# Mutating an antibody Fv against HicA

The target is the HicA protein from Gammaproteobacteria.

Target sequence: MSKIDKVIQKMRDNPRDWKLDSLEVIAKRFDIQVRKSGGSHAVFMHKDSNIVVTIPAKRPIKAVYIYQFLVLLDDIGA

Starting Fv, numbered sequentially along each chain: VH: EVQLVQSGAEVKKPGASVKVSCKASGYNFTYYPIHWVRQAPGQGLEWIGYIFPYAGLQTYRRKFQGRVTMTADTSTSTVYMELSSLRSEDTAVYYCARDLTVDWFFIALAYWGQGTLVTVSS VL: DVQVTQSPSSLSASVGDRVTITCRSSQSITSDDGIKYLSWYLHKPGKAPQLLIYEASNRASGVPDRFSGSGSGTDFTLTISSLQPEDFATYYCQQSYDYILTFGQGTKVEIK

Here is the predicted structure of the unmutated complex.
Amino acid sequence: MSKIDKVIQKMRDNPRDWKLDSLEVIAKRFDIQVRKSGGSHAVFMHKDSNIVVTIPAKRPIKAVYIYQFLVLLDDIGA
Amino acid sequence: EVQLVQSGAEVKKPGASVKVSCKASGYNFTYYPIHWVRQAPGQGLEWIGYIFPYAGLQTYRRKFQGRVTMTADTSTSTVYMELSSLRSEDTAVYYCARDLTVDWFFIALAYWGQGTLVTVSS
Amino acid sequence: DVQVTQSPSSLSASVGDRVTITCRSSQSITSDDGIKYLSWYLHKPGKAPQLLIYEASNRASGVPDRFSGSGSGTDFTLTISSLQPEDFATYYCQQSYDYILTFGQGTKVEIK
């Protein structure tokens, strides 16, 4: 199990207290494009998925957004 | 096509509980939260909360915290809303609803069940 | 939670009239990038609510052109450009800032 796979498993086990930086690291590993606009939110998308996930930059990140990010990962087979 | 089909009307006494079902079809059940909204006679729409079936994440409006429980059964694509310690003011039509799309940053309830009348009377 | 208040609570109008309903939030519900956390619904007795407008100004599928929405920040407007007999209903605004929903108290539109 890679370091990134361990991070994803921790995220599945507890979706609380994650930072955008952690999501961006995961996104880079799986070729998920990240757009940050005005610093208020980040948009995550992947060429093989119709799911687009928009996450506010506001801390803490609510669990619902972490779960939506995990839905994107599942849709692309990560 | 997306469909949400709710269970039938219920008549309950004060202090009882009610469990309303909402069966979803026509989409990937785990990708979208299901919201619950009610309308009491002569009143406006009132949001109760949502359940996100992906991992069973629930969020309830503070006024319902402690009285409402939402669950999901992915094998039947069905969400349940249970409201306990019923009072006469809980008499309402209860709706389940789904968001327009998961790729929207905001919530716009585009798909609605037919509604379930719950009557609480002594 | 963010509260939204509609004005007026009710109105009477004739077929063909222009109708304007306002919705004001207790805090800004527009992101820095212009994303607007406001939707409008139509609700008739005995039927489920119907989504009319999402993200303040986008018409939902199948909604006639006479319905339009506008606004930003704390102030939003639903306009019916030429009222039709089927538009007799109660209209609700709904905010969804940070995935928490609240509805306005509703505006009952009665046709003279």

All structures and effects on binding described here are computed rather than measured.

## VH tyrosine 54 to aspartate

Does mutating VH tyrosine 54 to aspartate help or hurt? It hurts predicted binding badly, and the starting design remains the current lead. In CDR-H2, the tyrosine hydrogen-bonds to target Arg12 and Asp74 and rests against the helical residues Tyr67, Leu70, Val71 and Asp74 of HicA. The variant cannot be placed reliably on the target. Losing the ring while adding a negative charge near target Asp74 is a plausible cause.

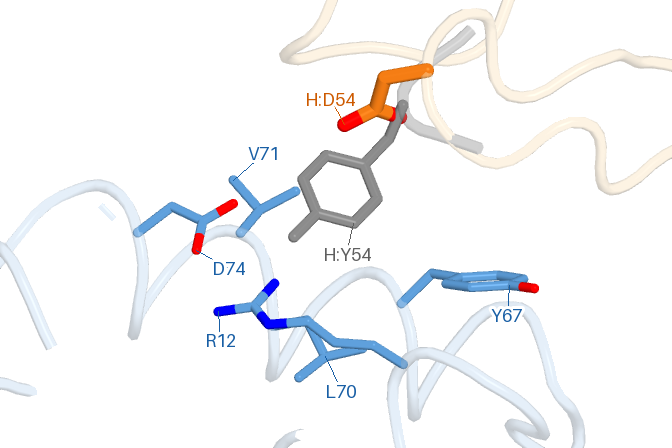
VH tyrosine 54 (gray) to aspartate (orange), overlaid on the earlier pose, with target Arg12, Tyr67, Leu70, Val71 and Asp74 in blue. These views use one predicted model apiece and draw its polar contacts as dashes; the discussion ignores those that don't recur across predictions.

## VH phenylalanine 105 to alanine

Is the VH phenylalanine 105 to alanine variant worth pursuing? Yes, it is predicted to bind better and becomes the current lead. The CDR-H3 phenylalanine lies against target His41, Thr54 and Pro56, whereas alanine keeps only the Thr54 contact. Hydrogen bonds appear elsewhere: VL Tyr37 to target His41, VL Asp98 to target Tyr65, and the VL Asp32 backbone to target Ser40. Removing the bulky ring may let VL settle more closely against HicA.

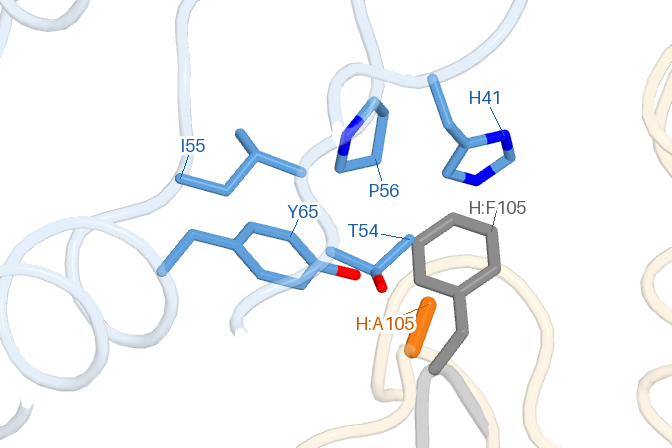
VH phenylalanine 105 to alanine, with target His41, Thr54 and Pro56.

## VL aspartate 32 to serine

Does the VL aspartate 32 to serine variant lose affinity? No, predicted affinity is about the same, and the current lead stays. This CDR-L1 residue trades its contacts with target Gly38 and Ser40 for a hydrogen bond to the Gly38 backbone. VL Asp33 gains a bond to target Ser40, while VL Asp98 loses its bond to target Tyr65. The changes appear to cancel.

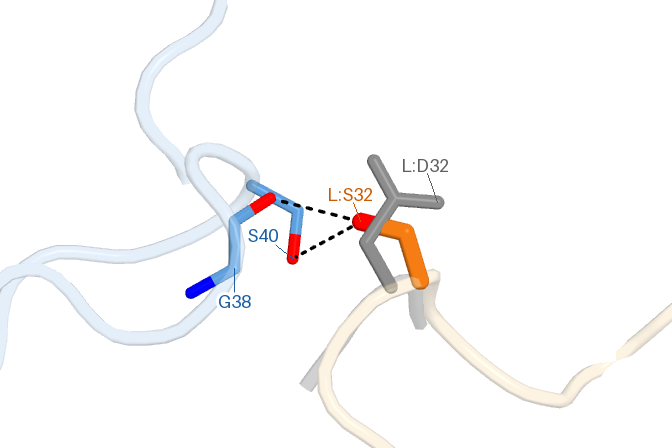
VL aspartate 32 to serine, with target Gly38 and Ser40.

## VH tryptophan 104 to serine

How does VH tryptophan 104 to serine affect the favorability of binding? It goes down sharply in the prediction, so the mutation is set aside. The CDR-H3 tryptophan only grazes target Val52, yet the serine design has no dependable bound arrangement. So slight a contact does not explain the loss.

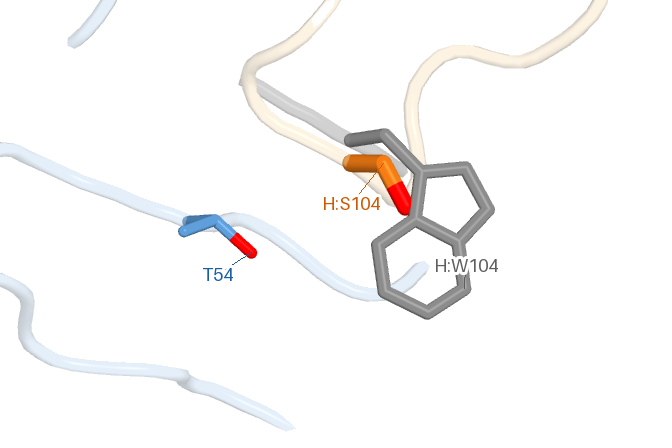
VH tryptophan 104 to serine, overlaid on the earlier pose, with target Thr54.

## VH phenylalanine 52 to leucine

Would you expect VH phenylalanine 52 to leucine to push affinity up or down? Down, as modelled, so phenylalanine stays. Its ring in CDR-H2 spans target Val64, Tyr67, Gln68 and Val71, while leucine reaches only Tyr67. Both side chains are hydrophobic, which suggests that this helical surface needs the breadth of an aromatic ring.

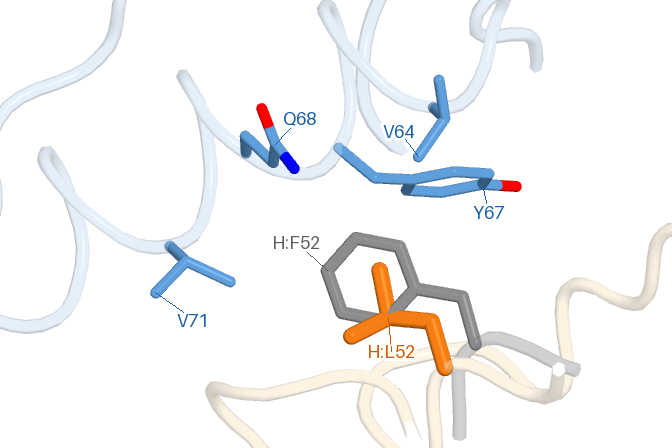
VH phenylalanine 52 to leucine, with target Val64, Tyr67, Gln68 and Val71.

## VH aspartate 103 to serine

Does VH aspartate 103 to serine help or hurt? It helps predicted binding and joins VH Ala105 in the current lead. The CDR-H3 aspartate simply leans on target Val52. Serine touches target Val52 and Val53, hydrogen-bonds to the Val52 backbone, and pairs its own backbone with that of target Thr54. Target Ser40 also switches partners, from VL Asp32 to VL Asp33. The benefit may come from removing a charge that has no partner at the interface.

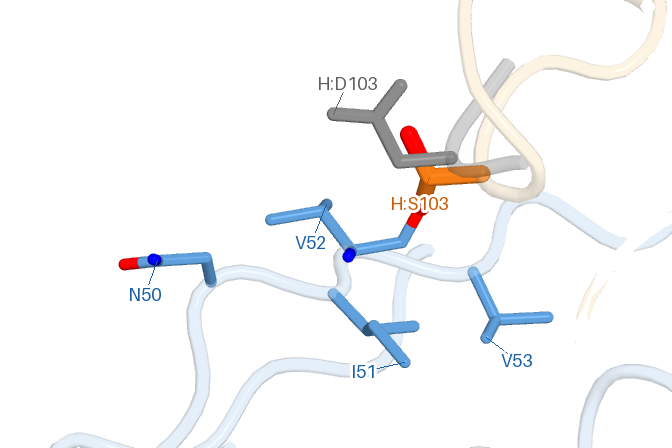
VH aspartate 103 to serine, with target Ile51, Val52 and Val53.

## VL tyrosine 99 to glycine

Is the VL tyrosine 99 to glycine variant worth pursuing? No, it is predicted to bind far worse and is dropped. The CDR-L3 tyrosine covers target Val64 and Tyr65 and hydrogen-bonds to Gln68, while glycine makes no lasting contact. VH Trp104 now meets target Gln68, but VH Phe52, VH Ser103 and VL Asp98 all give up contacts. The ring therefore seems to steady the wider interface.

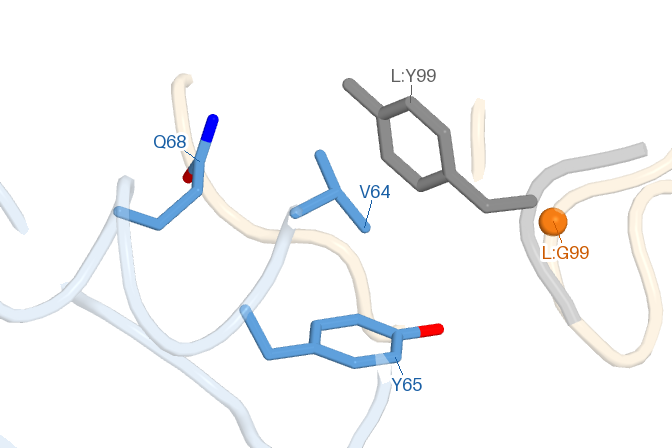
VL tyrosine 99 to glycine, with target Val64, Tyr65 and Gln68.

## VH valine 102 to isoleucine

Does VH valine 102 to isoleucine cost affinity? No, computed affinity is essentially preserved, and the current lead keeps valine. Either CDR-H3 side chain sits against target Ile51. With isoleucine, the backbone hydrogen bond to target Gln68 disappears, as does the one between VH Ser103 and target Thr54. The retained hydrophobic contact may matter more than those bonds.

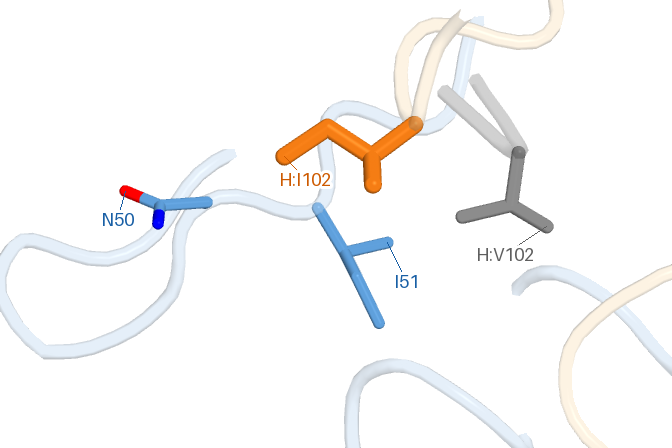
VH valine 102 to isoleucine, with the earlier binder overlaid on the new pose beside target Asn50 and Ile51.

## VH serine 103 to valine

How is the favorability of binding affected by VH serine 103 to valine? It is predicted to be largely unaffected, so serine stays. Valine still touches target Val52 but lacks serine's hydrogen bonds. At target Ser40, a contact from VL Asp32 replaces the bond from VL Asp33. Since valine does about as well, serine's advantage over aspartate probably owes more to being uncharged than to hydrogen bonding.

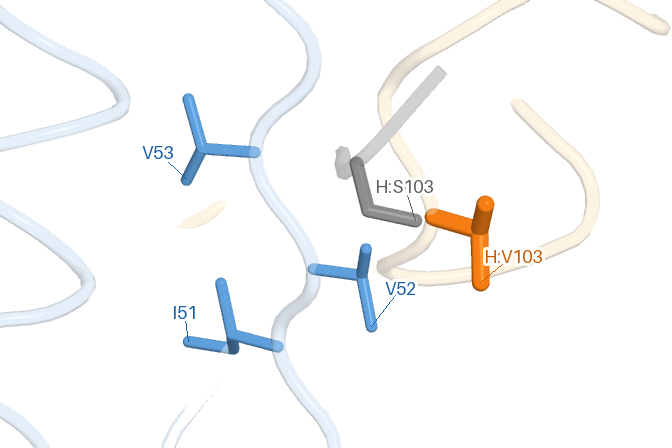
VH serine 103 to valine, with target Ile51, Val52 and Val53.

## VH tryptophan 104 to serine, beside VH Ser103

With serine now at VH 103, does VH tryptophan 104 to serine push affinity up or down? Up, by prediction, and this design becomes the current lead. Tryptophan brushes target Val52 and Thr54, and serine brushes target Thr54 and Tyr65. VH Ser103 loses its backbone bond to target Thr54, so the contacts do not account for the gain.

The same mutation fares far worse beside VH Asp103, the only difference between the two backgrounds. These neighbors may jointly determine the shape of CDR-H3.

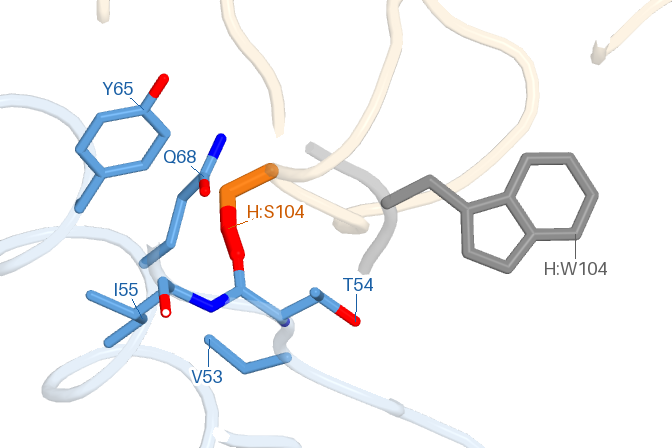
VH tryptophan 104 to serine, with target Val53, Thr54, Tyr65 and Gln68.

## VL serine 31 to lysine

Does VL serine 31 to lysine help or hurt? It hurts modelled binding and is not kept. The CDR-L1 serine lightly touches target Ser40 and His41, and lysine only skims Ser40. Nearby, VL Asp33 loses its hydrogen bonds to target Ser40 and the His41 backbone. The long, positive side chain may disturb that polar network.

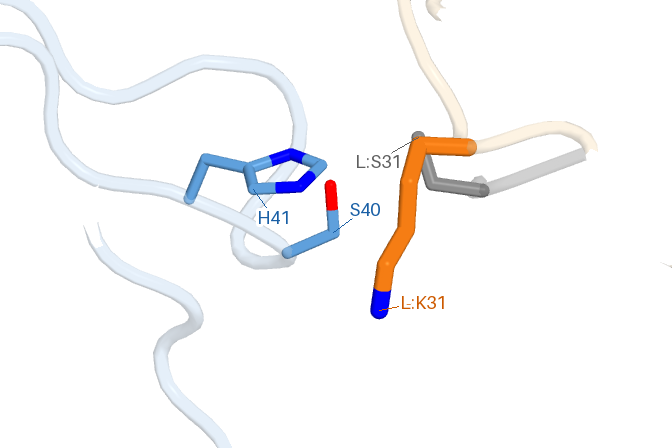
VL serine 31 to lysine, with target Ser40 and His41.

## VH tyrosine 50 to valine

Is the VH tyrosine 50 to valine variant worth taking further? No, it is expected to bind far worse, and the current lead stands. The CDR-H2 tyrosine meets target Val64, but the shorter valine finds no consistent partner. VH Phe52 also loses touch with target Gln68 and Val71, although VH Ser103 regains a bond to the target Val52 backbone. The tyrosine may help position the nearby phenylalanine on the helix.

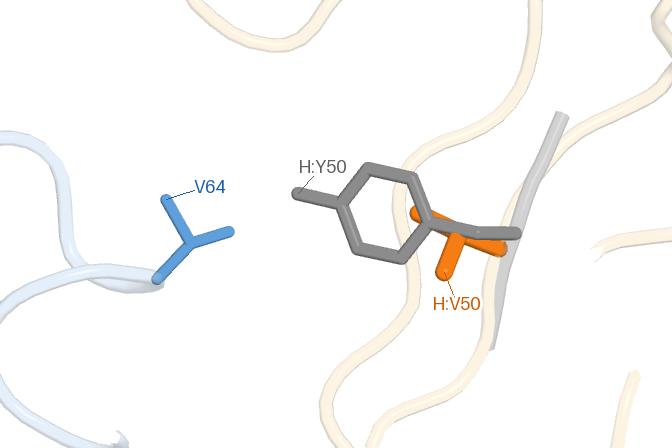
VH tyrosine 50 to valine, with target Val64.

## VH tyrosine 54 to serine

Does the VH tyrosine 54 to serine variant lose affinity? Yes, predicted affinity falls, so tyrosine stays. Serine keeps neither the hydrogen bonds to target Arg12 and Asp74 nor the packing along the helix. Its hydroxyl presumably cannot reach as far as tyrosine's. The loss is milder than with aspartate, consistent with one penalty for removing the ring and another for adding negative charge.

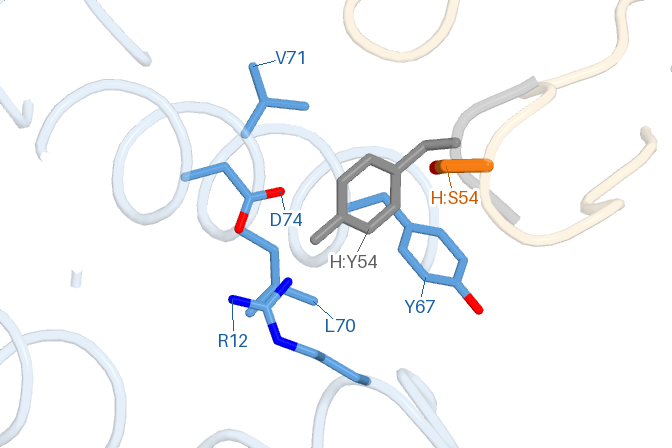
VH tyrosine 54 to serine, with target Arg12, Tyr67, Leu70, Val71 and Asp74.

## VL aspartate 32 to serine, with VH Ser103 and Ser104

How does VL aspartate 32 to serine affect the favorability of binding in this background? The computed value hardly moves, and the current lead is unchanged. Aspartate now makes only glancing contact with target Gly38 and Ser40, while serine again bonds to the Gly38 backbone. The position seems to accept either residue.

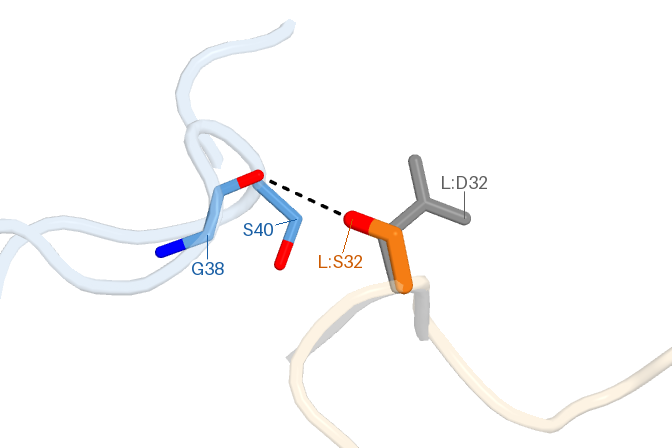
VL aspartate 32 to serine, beside target Gly38 and Ser40.

## VL tyrosine 99 to tryptophan

Which way would you expect VL tyrosine 99 to tryptophan to move affinity? Down, according to the prediction, so tyrosine is retained. Tryptophan still covers target Val64 and Tyr65 but lacks the hydrogen bond to Gln68. VL Asp98 gains a bond to target Tyr65, and VL Asp33 loses one to target His41. Retained packing probably explains why tryptophan costs less than glycine, though its larger ring may fit less well than tyrosine's.

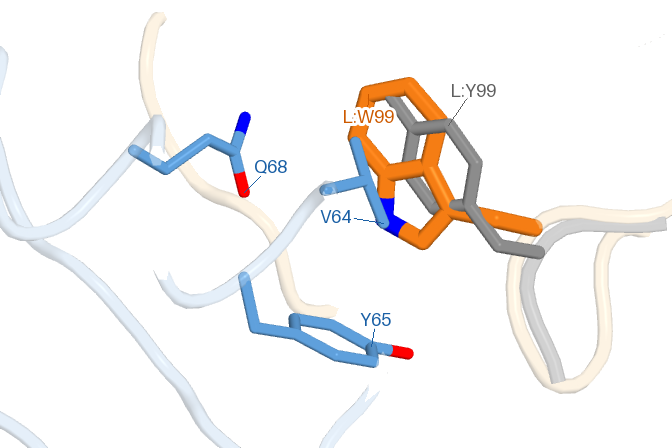
VL tyrosine 99 to tryptophan, with target Val64, Tyr65 and Gln68.

## VH phenylalanine 52 to tyrosine

Does VH phenylalanine 52 to tyrosine help or hurt? Neither, as predicted, and phenylalanine stays. Tyrosine keeps the contacts with target Val64, Tyr67 and Gln68 but misses Val71, and VL Tyr99 loses its bond to target Gln68. Set beside the leucine result, this suggests that an aromatic ring is the main requirement here.

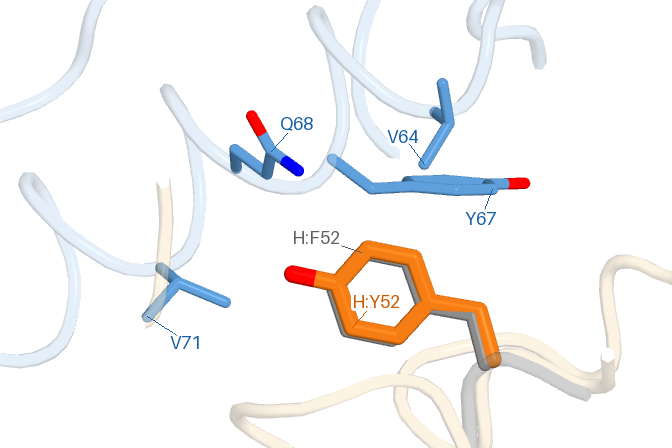
VH phenylalanine 52 to tyrosine, with target Val64, Tyr67, Gln68 and Val71.

## The resulting design and what HicA wants from a binder

The best design combines VH aspartate 103 to serine, tryptophan 104 to serine and phenylalanine 105 to alanine. It is predicted to bind far better than the start, with a confidently modelled interface.

Final sequence: VH: EVQLVQSGAEVKKPGASVKVSCKASGYNFTYYPIHWVRQAPGQGLEWIGYIFPYAGLQTYRRKFQGRVTMTADTSTSTVYMELSSLRSEDTAVYYCARDLTVSSAFIALAYWGQGTLVTVSS VL: DVQVTQSPSSLSASVGDRVTITCRSSQSITSDDGIKYLSWYLHKPGKAPQLLIYEASNRASGVPDRFSGSGSGTDFTLTISSLQPEDFATYYCQQSYDYILTFGQGTKVEIK

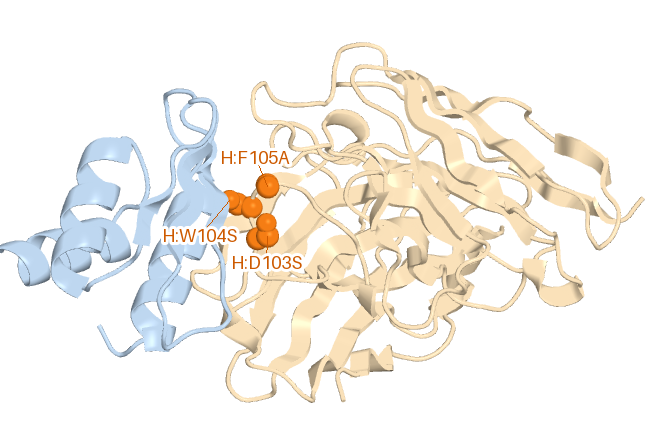
The final complex, with HicA pale blue, the Fv pale orange and the mutated side chains as orange spheres.

The predictions favor aromatic side chains against HicA's helical face: tyrosine at VH 50, VH 54 and VL 99, and phenylalanine or tyrosine at VH 52. Around them, VH Tyr31 hydrogen-bonds to target Asp75, VL Asp33 bonds to target Ser40 and His41, and VL Asp98 forms salt bridges with target Lys58 and Lys62, although no mutation tests these directly.

In CDR-H3, the predictions favor valine or isoleucine at VH 102, a small uncharged residue at VH 103 and alanine at VH 105, with serine at VH 104 once VH Ser103 is present. They argue against pairing VH Ser104 with VH Asp103, placing lysine at VL 31, enlarging VL Tyr99 to tryptophan, or removing the rings that face the helix, especially in exchange for a negative charge near target Asp74.